User: I'd like to learn what makes a small binder suit the HicB family antitoxin of a type II toxin-antitoxin system from Gammaproteobacteria. The sequences come first.
Target: MDIQFPAVFEPQEPSGFFVRFVDIPEAITQGEDRIECEYNGAEVLSLILEEYFETEREIPRPSANVKNAHYIAPDAEIQAALLNRWAKNNLPSNGHVVIAPPPTTKECFTKAGQAMATG
Starting binder, 71 residues: QSSLSKEEIAELLRKSIRYYTRYFKRLGFDKSYEEVLKDMGLTEEDLVEEPPTKIARKLNSYYREVKRRRQ

The two are predicted to dock like this:
Amino acid sequence: MDIQFPAVFEPQEPSGFFVRFVDIPEAITQGEDRIECEYNGAEVLSLILEEYFETEREIPRPSANVKNAHYIAPDAEIQAALLNRWAKNNLPSNGHVVIAPPPTTKECFTKAGQAMATG
Amino acid sequence: QSSLSKEEIAELLRKSIRYYTRYFKRLGFDKSYEEVLKDMGLTEEDLVEEPPTKIARKLNSYYREVKRRRQ
Repeated sequence: MDIQFPAVFEPQEPSGFFVRFVDIPEAITQGEDRIECEYNGAEVLSLILEEYFETEREIPRPSANVKNAHYIAPDAEIQAALLNRWAKNNLPSNGHVVIAPPPTTKECFTKAGQAMATG
Repeated sequence: QSSLSKEEIAELLRKSIRYYTRYFKRLGFDKSYEEVLKDMGLTEEDLVEEPPTKIARKLNSYYREVKRRRQ
């Protein structure tokens, strides 16, 4: 099961596609074919979401059933962080551990070795 | 058919470049938005007038180069 965000591949002259994410406007890239667009799309999506976590920005949920969109998953570590953030339950529901301010960097990825600020 | 105008695409490109500027600062590269454009060999006019795929490719290459230098 993957968390996926819809991307639109906008055809360009003379060739190739400008890739944009419906829910995350600053996540843009390009590719010459579907495979390259998906690869570059996953890379840029992961990069942008990493900053959203590090800066405590609100992360939009993926829009469902976007026509003519290609659904692209970010890196596994980012997907785990998204699940954690969106699947929170209040204590003591026997669900996930609830922390008063969710630590976005400390939970999901520390590729740079930095801890994200907590609330 | 494209669903975006040139102006709309340019706005997305600006948002992405501003993101890269913040990201680079977090990696230790203290560069302004204008300096990032210059490093990529781009001007504000290029964001509207050049093919968006060309600009996006330059952004990807620049990001990868900066990330590699951090290592």
How does the starting design sit?

Model: It lays two helices on the target. In helix 1, I9, L12 and L13 gather around target F18, S16 bonds to the backbone of target E26, and Y19, Y20 and Y23 pack on target L47. R22 and R26 pair with the acidic target residues E51 and E54. In helix 4, P52, T53, A56, R57 and N60 line the strand side near target Q12 and Q30, while Y63 and R64 reach target L47, N40 and E43. These structures and outcomes are all computed, not measured, so experiments could disagree.

User: This design is our first baseline. What's the binding verdict on Y to K at position 23, in helix 1?

Model: Unfavorable: the prediction is weaker binding, so the baseline stays. Y23 packs on target L47. K23 turns to target E51 instead and forms a salt bridge, while neighboring R22 loses its own bridge to that residue. The likely reason is that a charge pair at the rim doesn't repay the lost aromatic packing.

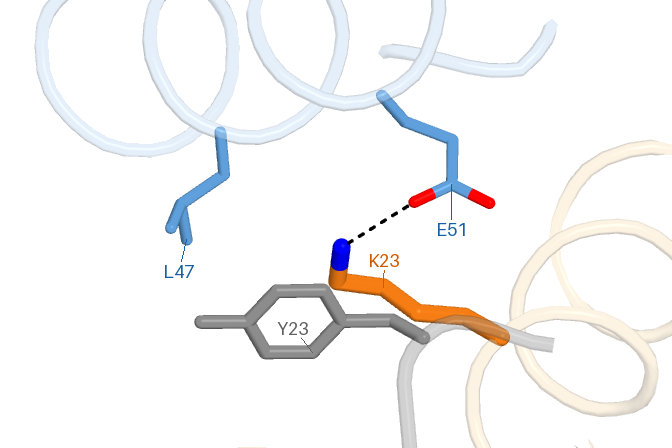
Y to K at position 23, with the old side chain in gray, the new one in orange and target residues L47 and E51 in blue. Dashes in these pictures mark polar contacts in a single prediction; only those that persist from model to model count as bonds in the text.

User: Suppose the baseline acquires Y to M at position 19, also in helix 1. Which direction would binding move?

Model: Upward, and by a large margin, according to the model; M19 joins the baseline. Y19 packs on target E26, L47, I48 and E51, and its side chain bonds to the backbone of L47. M19 gives up that bond and the L47 contact, but keeps the other three and adds target Y52. A flexible, greasy side chain may suit this mixed patch better, though the contacts alone don't account for so large a gain.

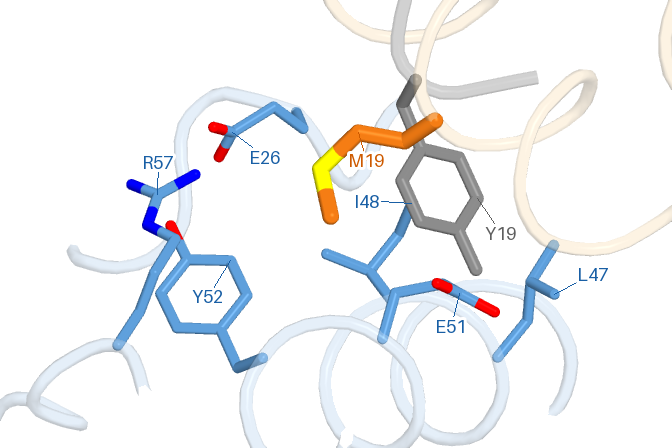
Y to M at position 19, near target residues E26, L47, I48, E51, Y52 and R57.

User: Is complex formation favoured or disfavoured by L to A at position 12, in helix 1?

Model: Disfavoured, by prediction, and the baseline is unchanged. L12 packs on target P25. A12 is left with only faint contact to P25 and I28. The probable cause is size: alanine is too short to fill the space leucine occupies.

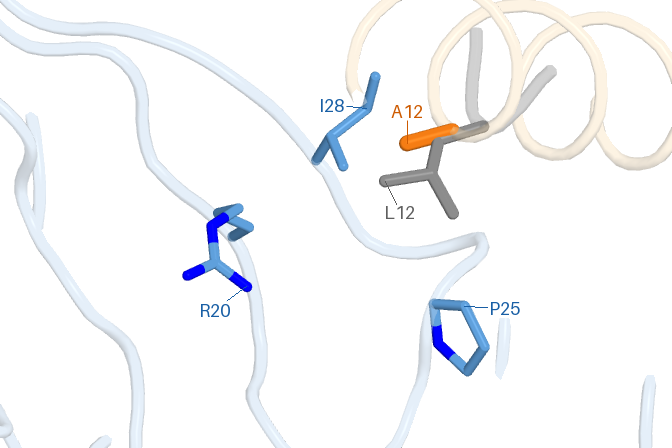
L to A at position 12, beside target residues R20, P25 and I28.

User: Suppose Y20, in helix 1, became H. Would this be a poorer binder?

Model: No, it is expected to be about as good as before, and the baseline keeps Y20. The tyrosine packs on target V44 and L47; H20 holds on to L47 but lets go of V44. Histidine is also a flat ring, which may be enough for the contact that remains.

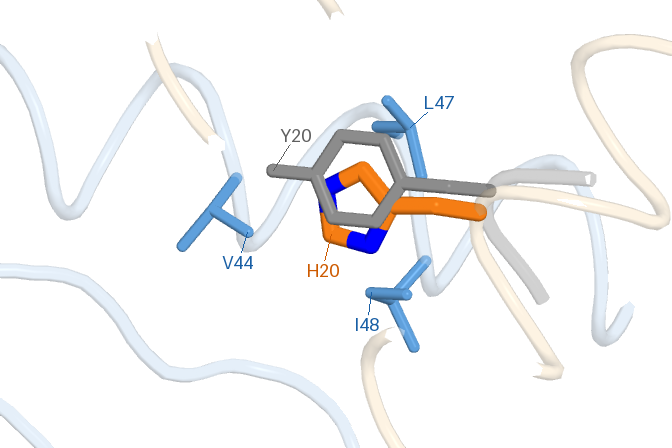
Y to H at position 20, with target residues V44, L47 and I48.

User: Is binding preserved when the binder's R57, in helix 4, changes to N?

Model: Yes, essentially preserved in the prediction, and the baseline stays put. The binder's R57 packs on target Q30 and forms a salt bridge with target E32. N57 loses the bridge but still packs on Q30, now with a hydrogen bond. It seems the E32 bridge contributes little from this position.

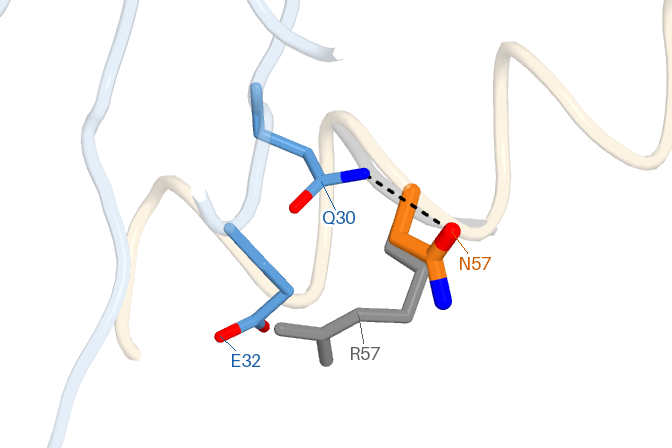
R to N at binder position 57, facing target residues Q30 and E32.

User: What's the verdict on K to E at position 15, in helix 1?

Model: Unfavorable: weaker binding is predicted, and K15 remains in the baseline. Neither side chain does more than graze target E26. What changes is the charge: lysine is positive, while glutamate puts a negative group near a negative residue. That repulsion is the likeliest explanation. Next door, S16 also loses its packing on target I28.

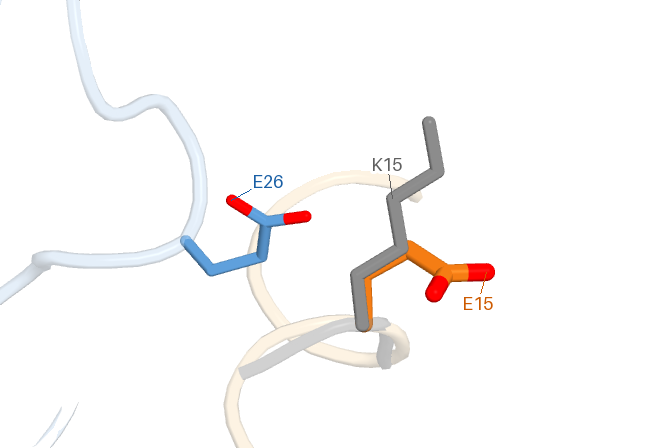
K to E at position 15, close to target residue E26.

User: If the baseline acquires R to S at position 22, in helix 1, which way does binding go?

Model: Probably nowhere; the model has it flat, and the baseline keeps R22. With M19 in place, R22 makes only light contact with target E51 and T55. S22 is much smaller and uncharged, yet it hydrogen-bonds to E51. There was little to lose here, which fits the flat result.

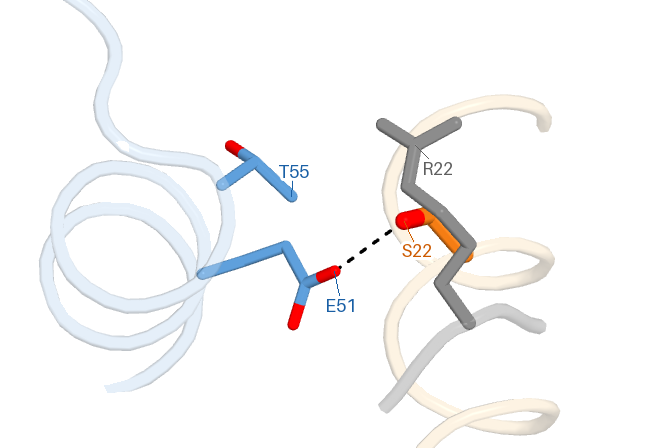
R to S at position 22, near target residues E51 and T55.

User: Is complex formation favoured or disfavoured by Y to T at position 63, in helix 4?

Model: Neither; it is predicted to be unaffected, and the baseline doesn't change. Y63 packs on target E43 and L47, whereas T63 hardly reaches L47. Y20 in helix 1 picks up a contact with target I48, which may offset part of the loss.

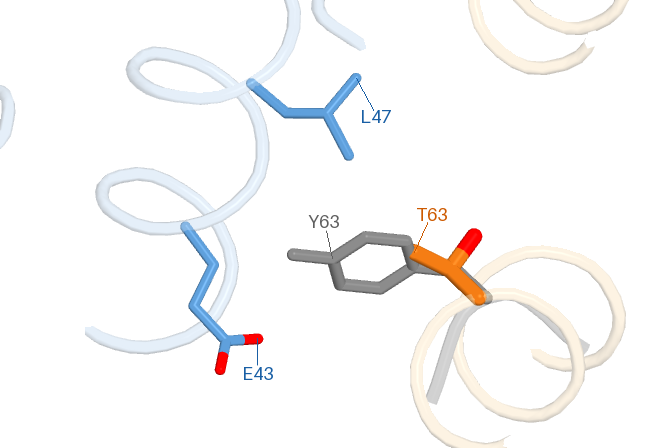
Y to T at position 63, with target residues E43 and L47.

User: Suppose R64, in helix 4, became H. Would the binder be poorer?

Model: No, about as good as before, as far as the model can tell, so R64 stays in the baseline. The arginine hydrogen-bonds to target N40 and forms a salt bridge with target E43. H64 gives up N40 but keeps a hydrogen bond to E43. One polar link to that acid may be enough here.

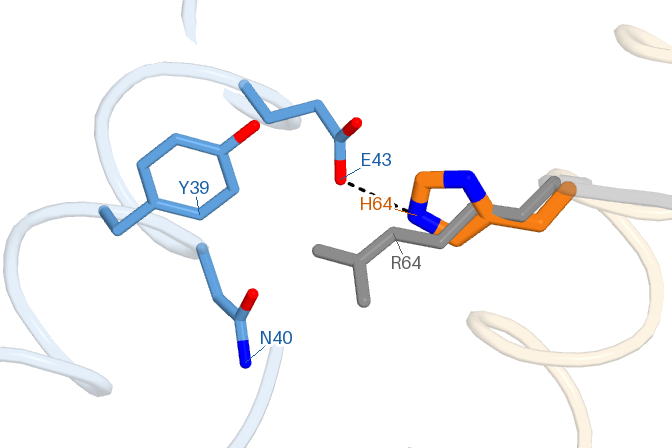
R to H at position 64, around target residues Y39, N40 and E43.

User: And with L at position 64 instead, is binding preserved?

Model: No, it's predicted to be reduced, and the baseline keeps R64. L64 makes no lasting contact with the target, so the links to both N40 and E43 go. Leucine can't hydrogen-bond through its side chain or answer E43's charge. Beside the histidine result, this suggests that the site needs a polar partner, not necessarily arginine.

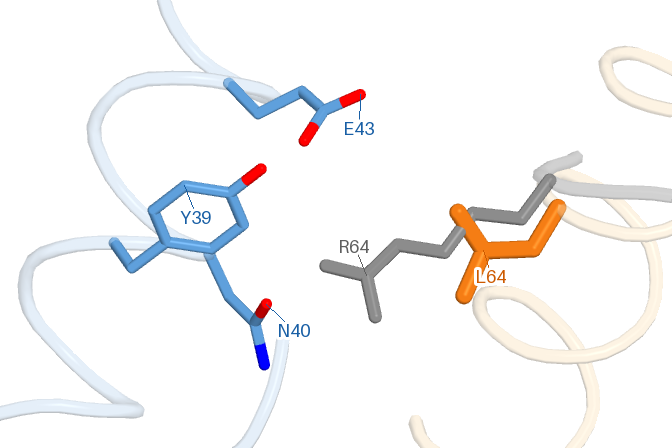
R to L at position 64, around target residues Y39, N40 and E43.

User: Back in helix 1, what's the verdict on R to Q at position 22?

Model: Indifferent: no real change is predicted, and the baseline stands. Q22 grazes target E51, much as R22 does, but drops T55. Elsewhere, R26 loses its salt bridge with target E50, while L12 gains packing on target R20. As with serine, the loss of positive charge at position 22 appears to be tolerated.

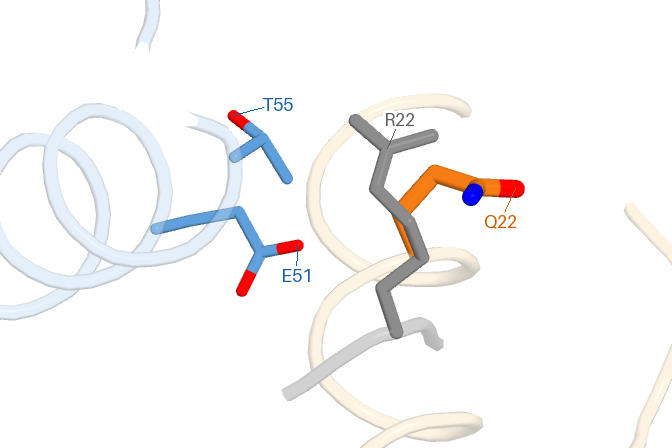
R to Q at position 22, near target residues E51 and T55.

User: Suppose the baseline acquires S to H at position 16, in the middle of helix 1. Which direction?

Model: Downward, and steeply, in the prediction; S16 stays in the baseline. Serine's side chain bonds to the backbone of target E26 and packs on E26 and I28. H16 keeps the bond and the I28 contact but not the packing on E26. Other contacts vanish too: L13 with target I28, R26 with E50, and Y63 with E43. The larger ring probably crowds a close-fitting spot.

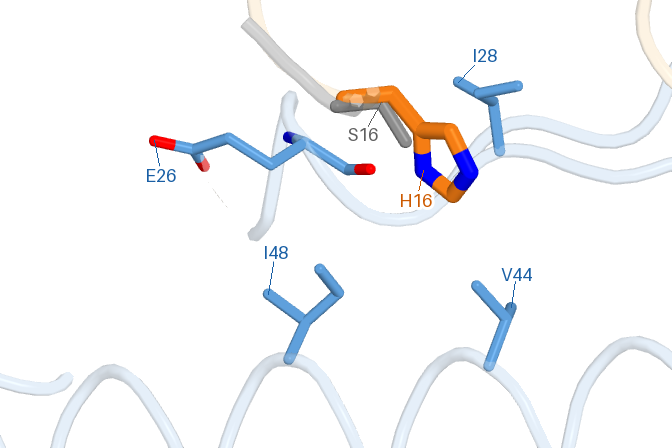
S to H at position 16, with target residues E26, I28, V44 and I48.

User: Is complex formation favoured or disfavoured by Y at that same position 16?

Model: Strongly disfavoured, by prediction, and the baseline is unchanged. Y16 packs on target I28 and V44 and bonds to the backbone of I28, but S16's bond to the E26 backbone is gone. Y20 also loses its contact with V44. Extra greasy contact doesn't rescue the design, so size again looks like the problem.

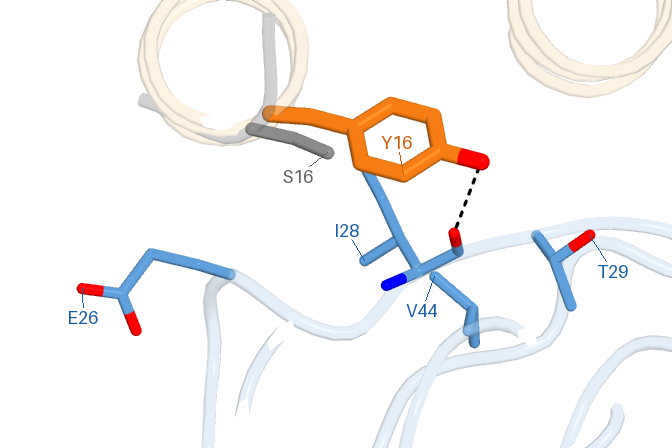
S to Y at position 16, with target residues E26, I28, T29 and V44.

User: Suppose L4, in the loop before helix 1, became H. Would the binder be poorer?

Model: Yes, a poorer one is expected, and L4 stays in the baseline. Leucine packs on target R20; H4 swaps that packing for a hydrogen bond to the same residue. K15 gains a contact with target E26, but that doesn't make up the difference. Greasy cover over R20 seems to be worth more than the polar link.

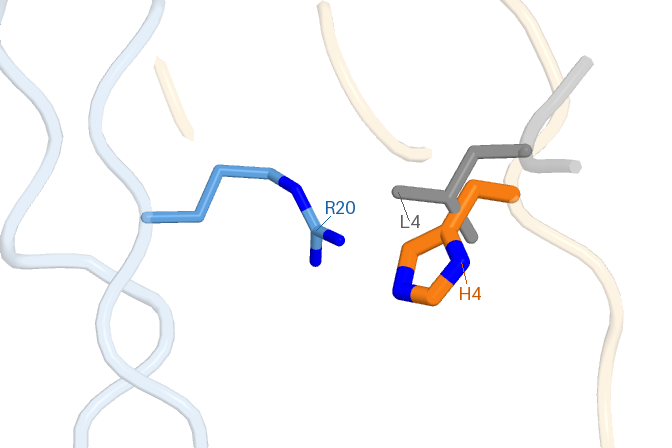
L to H at position 4, against target residue R20.

User: Is binding preserved with R to Y at position 26, toward the end of helix 1?

Model: No, the model has it reduced, and the baseline keeps R26. The arginine forms salt bridges with target E50 and E51 and packs on E54. Y26 packs on E54 and T55 and bonds to the E54 backbone, but has no charge to offer the acids. Y20 and Y23 also lose their hold on target L47. Both losses may contribute.

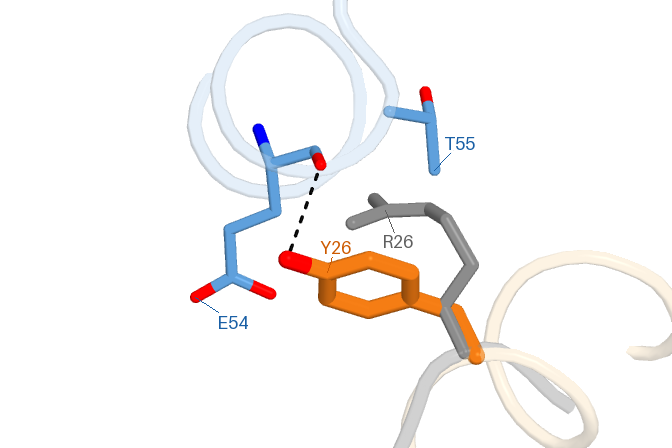
R to Y at position 26, beside target residues E54 and T55, with the old binder laid onto the new pose.

User: What's the verdict on L to R at position 13, in helix 1?

Model: Unfavorable: much weaker binding is predicted, and L13 remains in the baseline. Leucine packs on target F18 and I28. R13 loses F18 and only grazes I28, while S16 and T53 each lose a contact as well. A charged side chain is a poor match for this greasy pocket, which probably explains the drop.

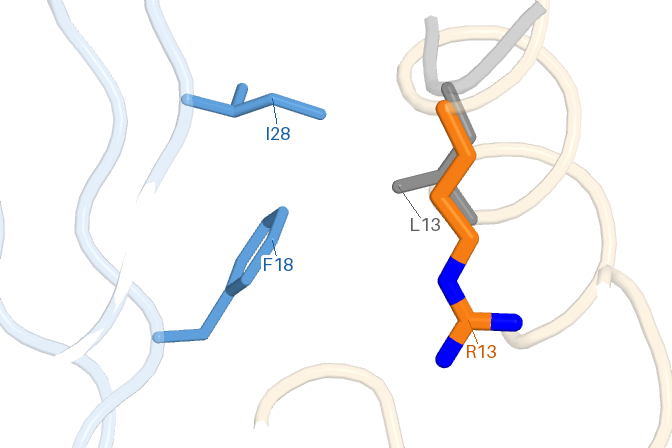
L to R at position 13, facing target residues F18 and I28.

User: If the baseline acquires K at position 26, keeping the positive charge, which way does binding move?

Model: Downward, most likely, and R26 stays in the baseline. K26 keeps the salt bridges with target E50 and E51, adds one with E54 and still packs there. On those contacts it should hold up, so they don't explain the result. The only recorded loss is S16's packing on target E26.

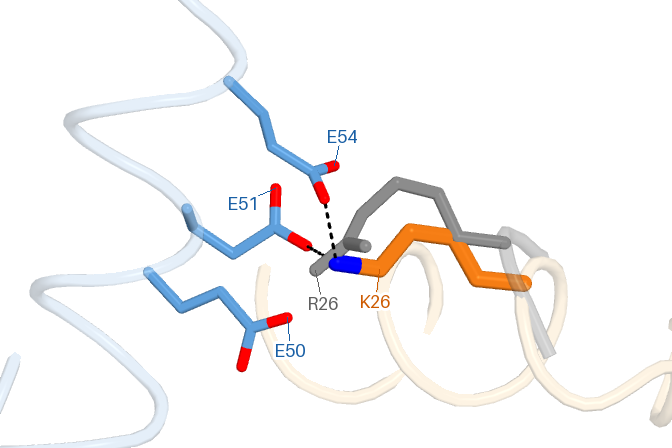
R to K at position 26, among target residues E50, E51 and E54.

User: Is complex formation favoured or disfavoured by T to R at position 53, near the start of helix 4?

Model: Favoured, by prediction, and R53 enters the baseline. T53 packs on target Q12, F18 and Q30. R53 keeps Q12 and Q30, trades F18 for F17 and adds G16. Its side chain bonds to Q30 and the S15 backbone and forms a salt bridge with E32, while its own backbone bonds to Q12. The binder's R57 loses its E32 bridge. Arginine's reach and charge plausibly let it engage more of this polar edge.

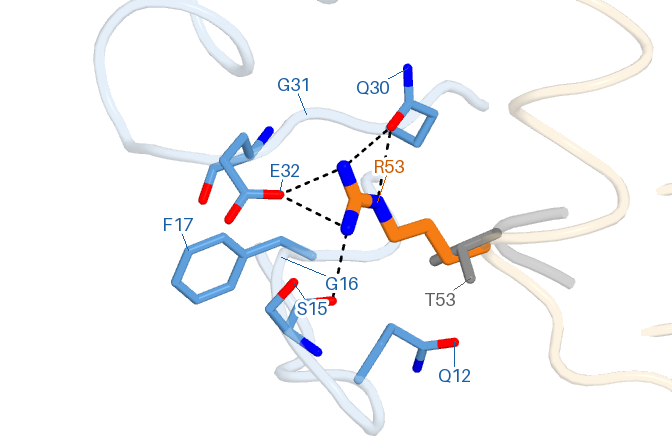
T to R at position 53, among target residues Q12, S15, G16, F17, Q30, G31 and E32.

User: Which design is best overall, then?

Model: The one carrying both M19 and R53, predicted to bind far better than the starting design.
Final binder: QSSLSKEEIAELLRKSIRMYTRYFKRLGFDKSYEEVLKDMGLTEEDLVEEPPRKIARKLNSYYREVKRRRQ

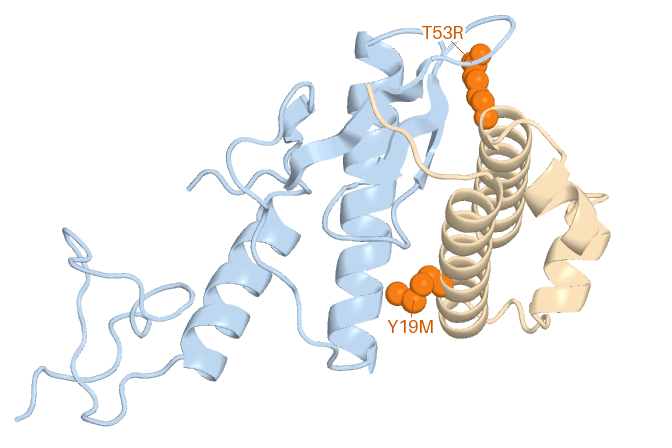
The whole final complex, with the target in pale blue, the binder in pale orange and the changed side chains at positions 19 and 53 as orange spheres.

User: What does this target want from a binder?

Model: The predictions favor a greasy face on helix 1. Leucine at 12 and 13 covers target P25, F18 and I28, and L4 covers R20; trimming L12 or making positions 4 or 13 polar costs binding. Position 19 favors methionine over tyrosine, and position 23 favors tyrosine over lysine. Position 16 wants to stay small, since both larger rings do badly.

Charge matters by location. The target's acidic helix favors arginine at 26, though why lysine falls short is unclear. Avoid a negative charge at 15, near target E26. Position 64 needs a polar side chain that can reach E43, and 53 favors a long, positive one that can reach Q30 and E32. Positions 20, 22, 57 and 63 tolerate the changes tried, so they offer room for other needs. I9, P52, A56 and N60 also touch the target, but no change tests them here.